Q: How does a nanobody grip a surface where greasy strand side chains lie beside loops offering backbone groups and a glutamate? That is the problem posed by this site on a macro domain-containing protein.

The target is: MNGVQFVFVFGSNLAGRHGKGAALYAKQHFGAEYGVGVGRTGNAYAIPTKDRELRTLSLEVVEEGIKAFIEYARERAREAPYEIFILTPIGCGLAGHAKANIAEIFKRLSLPENVLLSNTWVTD

The starting nanobody is: QVQLQESGGGLVQAGGSLRLTCALSERTENPKFFGWFRQPPGKEREFVASLFARTGTAHYTDSVKGRFTISRDNAENTLYLQMNSLKTEDTAVYYCAAVGRVGLGGIKISLYWGQGTQVTVSS

Folding the sequences together gives this model.
């Protein structure tokens, strides 16, 4: 380990296409892998917000992906406290969920301390 | 932009104590993460301790748990590392770090490092 390590957390489709928006950015810059729509690859973590046909997942299904991410981040806080997860407003772009609804899920589930919000929660 | 300056290093006998200080200048960003790292002779830089601003929660590498304490004085804009029961294995250059602005597009993540302060623990 050589210092602080950033992990980009983005909304994905279950097919792992990563063709637009935050998912494309994750593939280009953080090691998100085509075909992997859930979990850590490289320095990226995918939380599914759309199905394989690019239809928006319900908030209930998105919440299950968020729970998995939170458990993962909590484990990483104990194992590698120098890892910092950069959380984007997943599901709030083309998937169409309101930022307030997604933010409430994270608030209710208690956001781990090693997860920092990207500035796009505020601006876009 | 945040500038970081460590001080408080030096030569100390095993079993002794030192308190490292990291002064943070320029308050244009509100840091979210603070850390101490160290680079032992001939080795890679390694994690020592972290402090998250939101919760005030500290984490430590196993080899320093119970001996080192990270803390912050927000009013003085200062990060500390209290090092007790020092061992020869603690000999290293110690660096403080801070993470400020976090954004999309890789150049928006602001990671700042100090210049380092030498700690030498003699047997």

A: It has to cover the nonpolar patch while satisfying any polar groups it takes out of water. All structures and binding effects here are computed, and none has been tested experimentally. Numbering runs sequentially along each chain, without an antibody scheme.

Q: The first round pairs S50G in CDR2 with G105S in CDR3. S50 grazes target P81, and the G105 backbone hydrogen-bonds to target Y25. Is the pair likely to strengthen binding?

A: No, it is probably neutral, so the starting design remains the baseline. Neither new residue keeps a steady contact, while binder V99 picks up target V4. The lost contacts may be worth little.

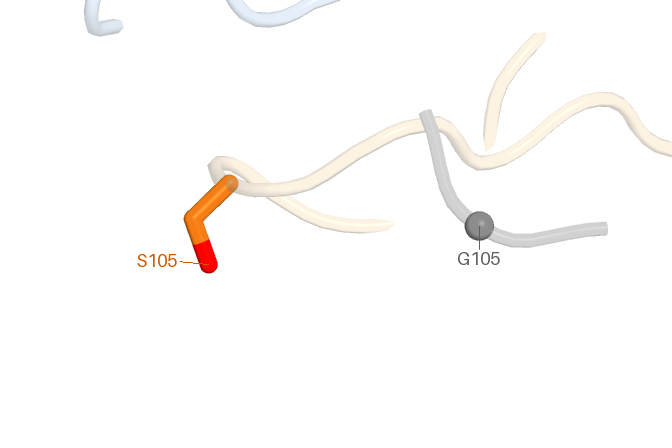
G105S is shown with the old binder laid onto the new pose, old residue gray and new orange, with no target residue (otherwise blue) near enough to draw. The close-ups each come from a single predicted structure, whose polar contacts are dashed; the text follows the consensus of the predictions, so the two can differ.

Q: Next come T57N in CDR2 and I107L in CDR3. T57 rests against target E113, and I107 has no steady partner. Stronger binder, weaker binder, or no change?

A: Stronger, by prediction, and both mutations enter the baseline. N57 adds a hydrogen bond to target E113, and L107 reaches target Y25. Either the amide's pairing with glutamate or the added packing could be responsible.

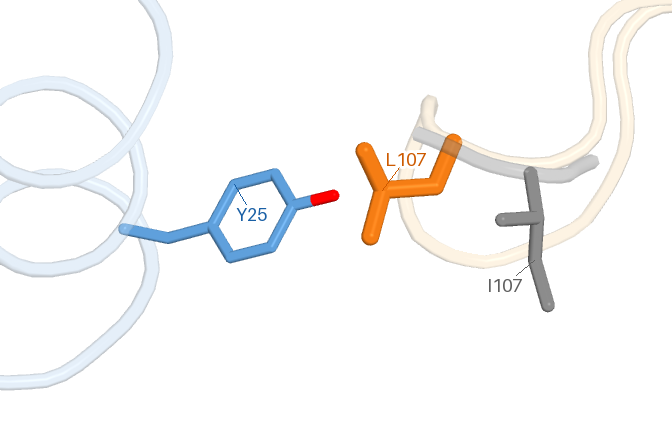
I107L is shown with target Y25.

Q: T55 in CDR2 touches and hydrogen-bonds to target E113, and binder L111 in CDR3 covers target V4 and F6. Does T55S with L111V gain or lose affinity?

A: It loses a great deal of predicted affinity. V111 keeps the same partners, and S55 keeps the bond but not the packing. Binder R54 loses its bonds to the backbone of target L111 and P112, and binder R45 leaves target M1. Trimming either side chain might loosen the fit.

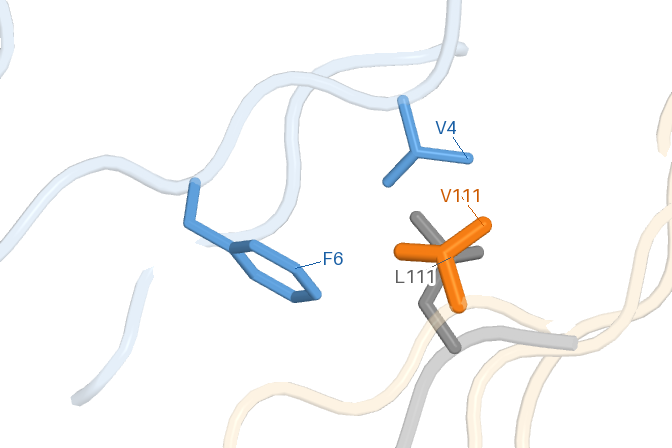
L111V is shown with target V4 and F6.

Q: Is L111D alone, replacing that same leucine over target V4 and F6, likely to strengthen binding?

A: Yes, likely, and it is carried forward. D111 still touches both, while framework R45 trades its contact with target M1 for a hydrogen bond to the backbone of target N2. That bond may help, but the contacts do not explain why a charge suits these nonpolar neighbors.

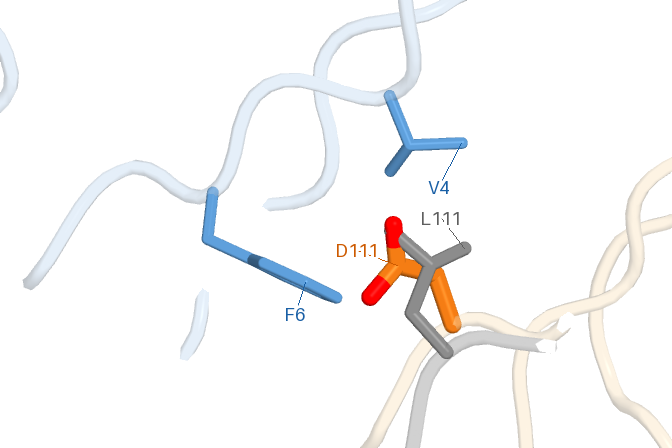
L111D is shown with target V4 and F6.

Q: In CDR2, N57 and H59 both hydrogen-bond to target E113. H59 also bonds to the backbone of target A77 and leans on target P81. How would you sort N57K with H59V: stronger, weaker or unchanged?

A: Much weaker in the model. K57 forms a salt bridge with target E113, but V59 keeps only target P81, and binder T55 loses its hydrogen bond. An ion pair apparently cannot replace this polar network, though neither mutation can be blamed alone.

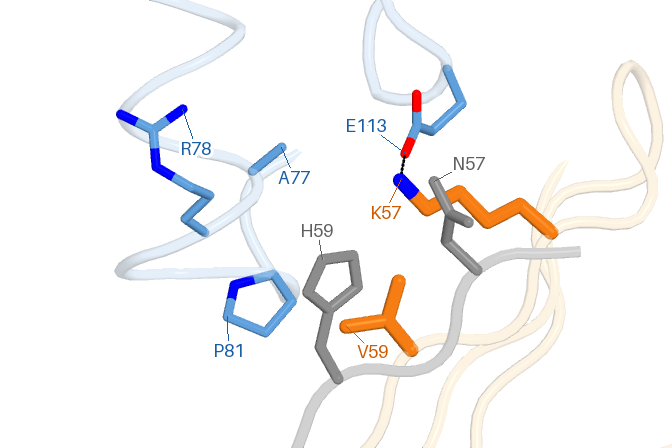
H59V and N57K are shown with target A77, R78, P81 and E113.

Q: R101 in CDR3 hydrogen-bonds to the backbone of target L117. Does R101V gain or lose affinity?

A: It is predicted to lose affinity. Valine only brushes target N119, and its side chain cannot donate a hydrogen bond, which probably accounts for the loss.

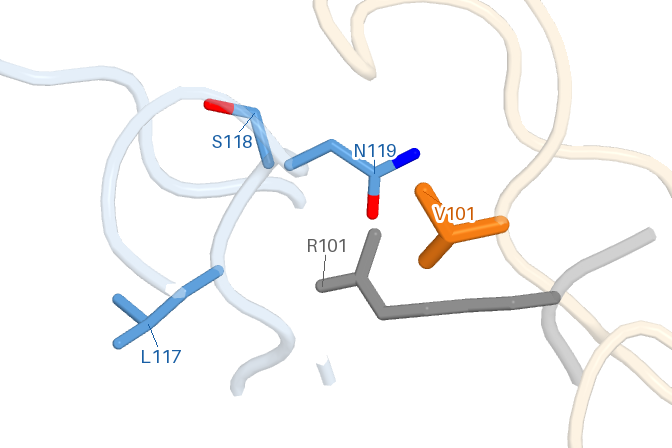
R101V is shown with target L117, S118 and N119.

Q: I109 in CDR3 sits against target F6, I86 and L116. Is I109L likely to strengthen binding?

A: No, it probably weakens it. Leucine keeps target F6 and I86 but swaps L116 for F30, while binder V102 takes up target L116. Isoleucine's branching may fit better, but the contacts give no clear reason.

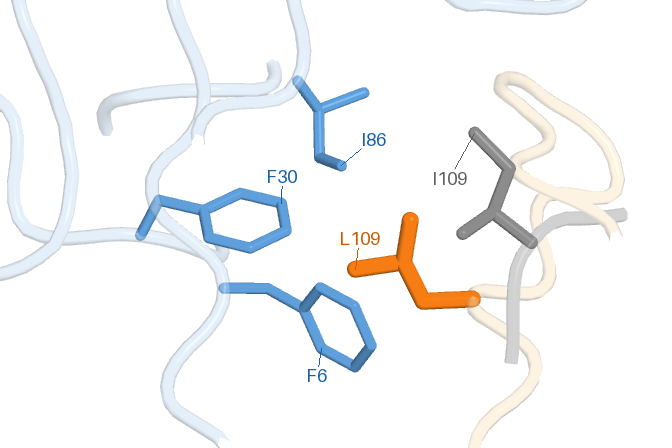
I109L is shown with target F6, F30 and I86, the old binder laid onto the new pose.

Q: F33 in CDR1 lies across target V4, Y82 and I84. Is F33S stronger, weaker or no different?

A: Far weaker, the prediction says. Serine scarcely reaches target I84, and binder R45 and R54 lose backbone bonds to target N2 and P112. New bonds from the CDR3 backbone to target N119 seem unable to make up for uncovering a hydrophobic patch.

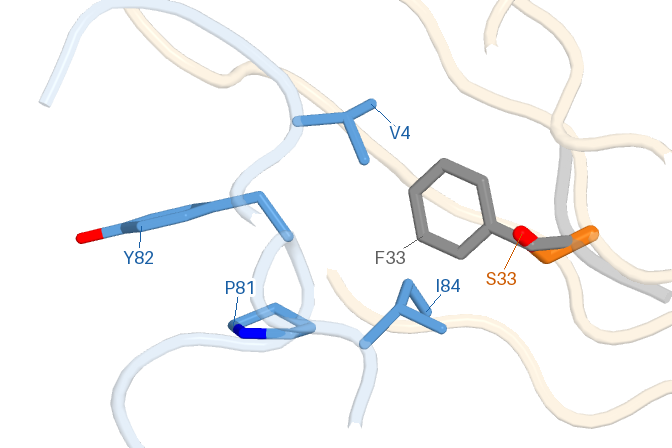
F33S is shown with target V4, P81, Y82 and I84.

Q: In CDR2, S50 grazes target P81, and R54 bonds to the backbone of target L111 and P112. Does S50Y with R54S gain or lose affinity?

A: It is expected to lose heavily. The model cannot place this variant reliably, so its contacts are unknown. Crowding by tyrosine and the loss of arginine's bonds are both plausible causes.

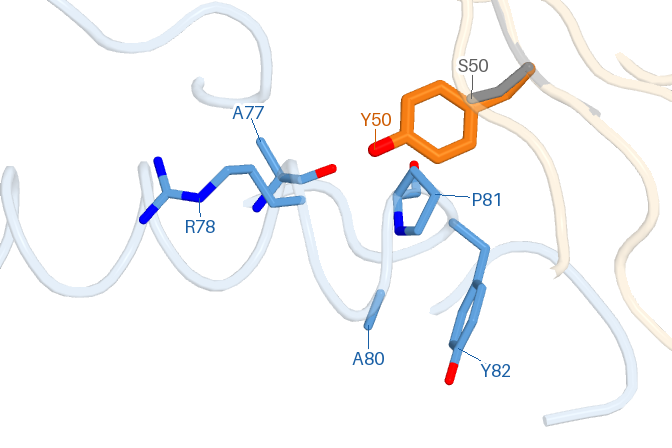
S50Y is shown laid onto the earlier design's pose, with target A77, R78, A80, P81 and Y82.

Q: Back to T55, which touches and hydrogen-bonds to target E113. Is T55V likely to strengthen binding?

A: No, it probably weakens it greatly. Valine hardly meets target E113, though binder V99 gains target I84. Since valine resembles threonine in shape, the missing hydroxyl is the likely cause.

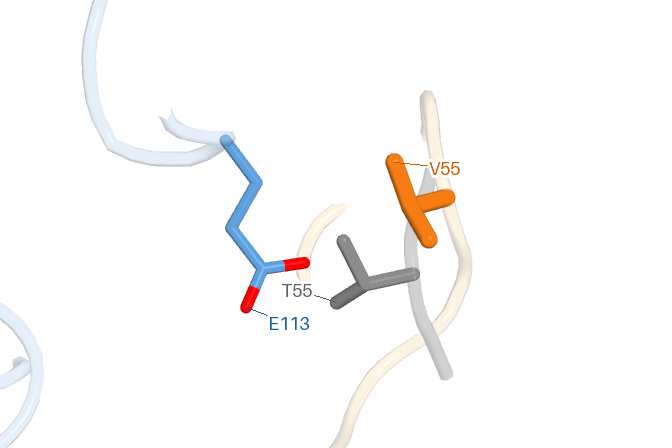
T55V is shown with target E113.

Q: F52 in CDR2 contacts target P81, I84, E113 and N114, and R101 bonds to the backbone of target L117. Which bin takes F52P with R101Q: stronger, weaker or unchanged?

A: Weaker, by a wide predicted margin. Q101 preserves the bond, while P52 touches only target E113. Proline may distort CDR2, but losing arginine's charge could also matter.

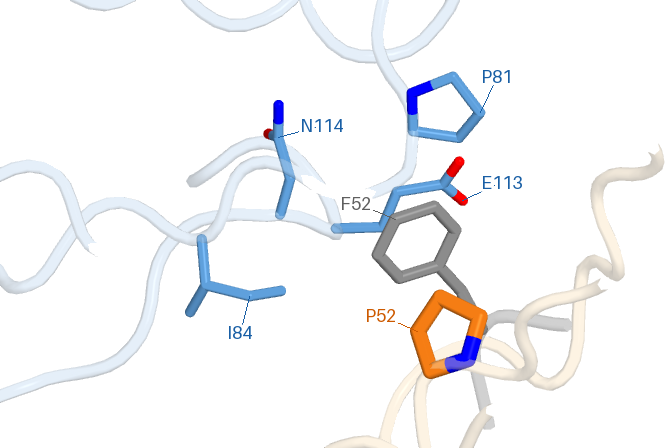
F52P is shown with target P81, I84, E113 and N114.

Q: S50L changes only the serine that skims target P81. Does it gain or lose affinity?

A: Predicted affinity falls sharply. Leucine makes only glancing contact with target P81 and Y82, while binder R54 loses its backbone bonds and binder T55 its packing against target E113. Bulk here seems to push CDR2 out of position.

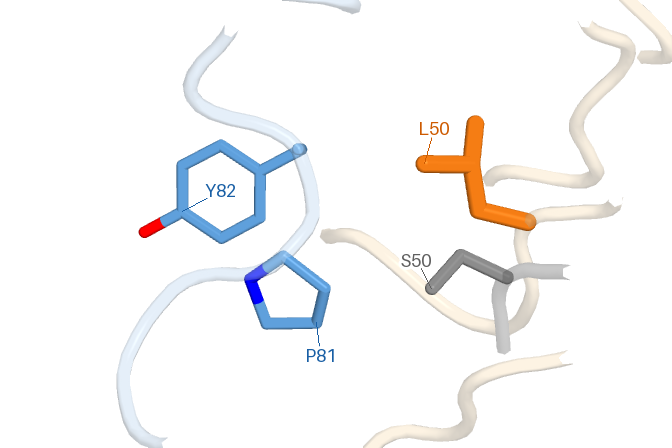
S50L is shown with target P81 and Y82.

Q: F52 spans target P81, I84, E113 and N114, while L107 now just brushes target N119. Is F52Y with L107P likely to strengthen binding?

A: No, it probably weakens it severely. Y52 bonds to the backbone of target P81 and P107 meets target F6, but binder R45, N57 and I109 all lose contacts, despite gains elsewhere. The added hydroxyl or a proline-constrained CDR3 could be shifting the interface.

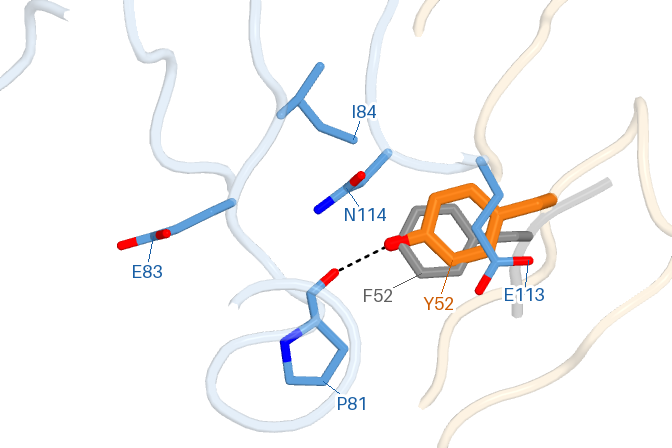
F52Y is shown with target P81, E83, I84, E113 and N114.

Q: K32 in CDR1 touches target L116. Does K32F make a stronger binder, a weaker one, or no change?

A: A stronger binder is predicted, and it becomes the baseline. The ring spreads over target I84, E113, N114, V115 and L116, and binder V99 gains target I84 as binder F52 lets go of it. A broad nonpolar face probably covers this surface better than flexible, charged lysine.

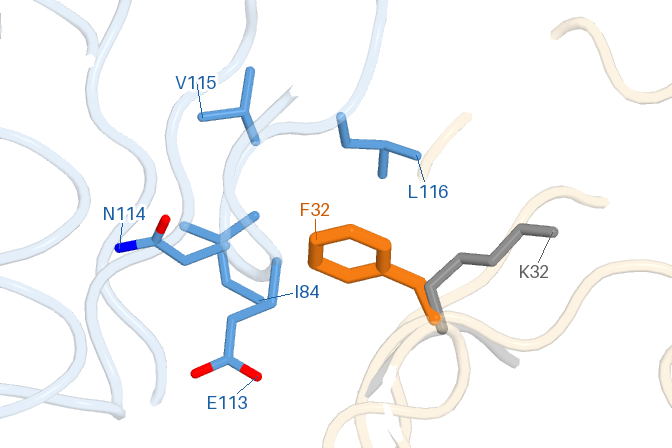
K32F is shown with target I84, E113, N114, V115 and L116.

Q: F33 still covers target V4, Y82 and I84. Does F33W gain or lose affinity?

A: Neither; predicted affinity is about the same, so F33 stays. Tryptophan keeps those partners and bonds to the backbone of target P81, while framework W113 loses target V4. Phenylalanine may already supply the coverage that matters.

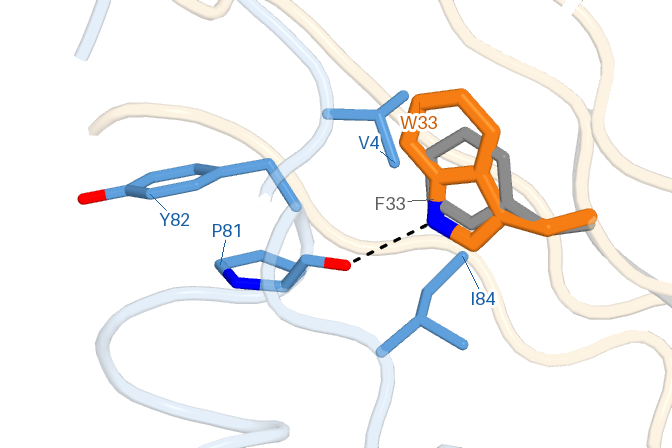
F33W is shown with target V4, P81, Y82 and I84.

Q: F52 now rests on target P81, E113 and N114. Is F52I likely to strengthen binding?

A: No, it is probably neutral, and F52 stays. Isoleucine touches only target E113, suggesting that the ring's other contacts are dispensable, at least with binder F32 present.

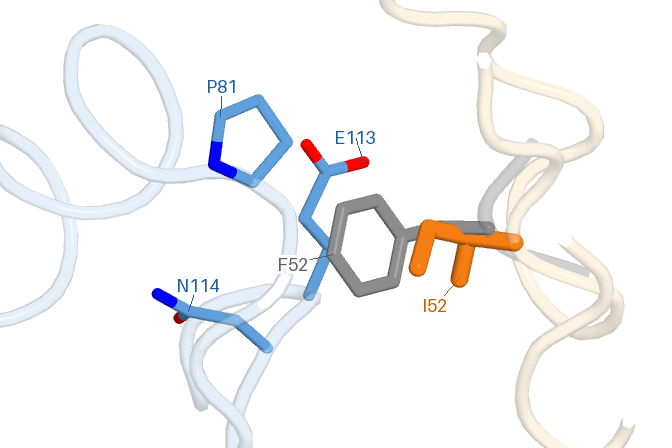
F52I is shown with target P81, E113 and N114.

Q: Which design comes out best overall?

A: The one carrying K32F, T57N, I107L and L111D. It is predicted to bind far better than the start, with a confidently modeled interface.

Its sequence is: QVQLQESGGGLVQAGGSLRLTCALSERTENPFFFGWFRQPPGKEREFVASLFARTGNAHYTDSVKGRFTISRDNAENTLYLQMNSLKTEDTAVYYCAAVGRVGLGGLKISDYWGQGTQVTVSS

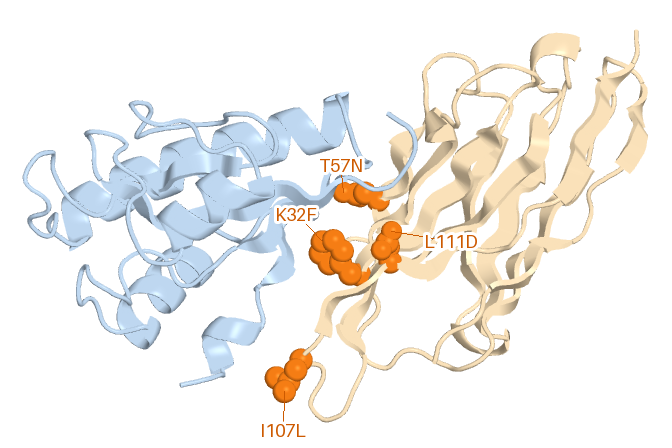
The final complex is shown with the target pale blue, the binder pale orange and the side chains that differ from the start as orange spheres.

Q: So what does this target want from a binder?

A: The predictions favor aromatic rings at binder positions 32 and 33, covering the target's surface around V4, Y82, I84 and L116. Around target E113, they favor the hydrogen bonds of binder T55, N57 and H59, with the clearest evidence for the threonine hydroxyl. In CDR3, they prefer arginine to valine at 101, where it reaches the target's backbone, isoleucine to leucine at 109, and aspartate to leucine at 111. Binder N57 and L107 are supported only as a pair.

Position 52 accepts phenylalanine or isoleucine, while proline and tyrosine there fare badly alongside other mutations. The predictions argue against putting bulk at 50, shrinking 33 to a small polar residue, or stripping the hydrogen-bonding groups that face target E113.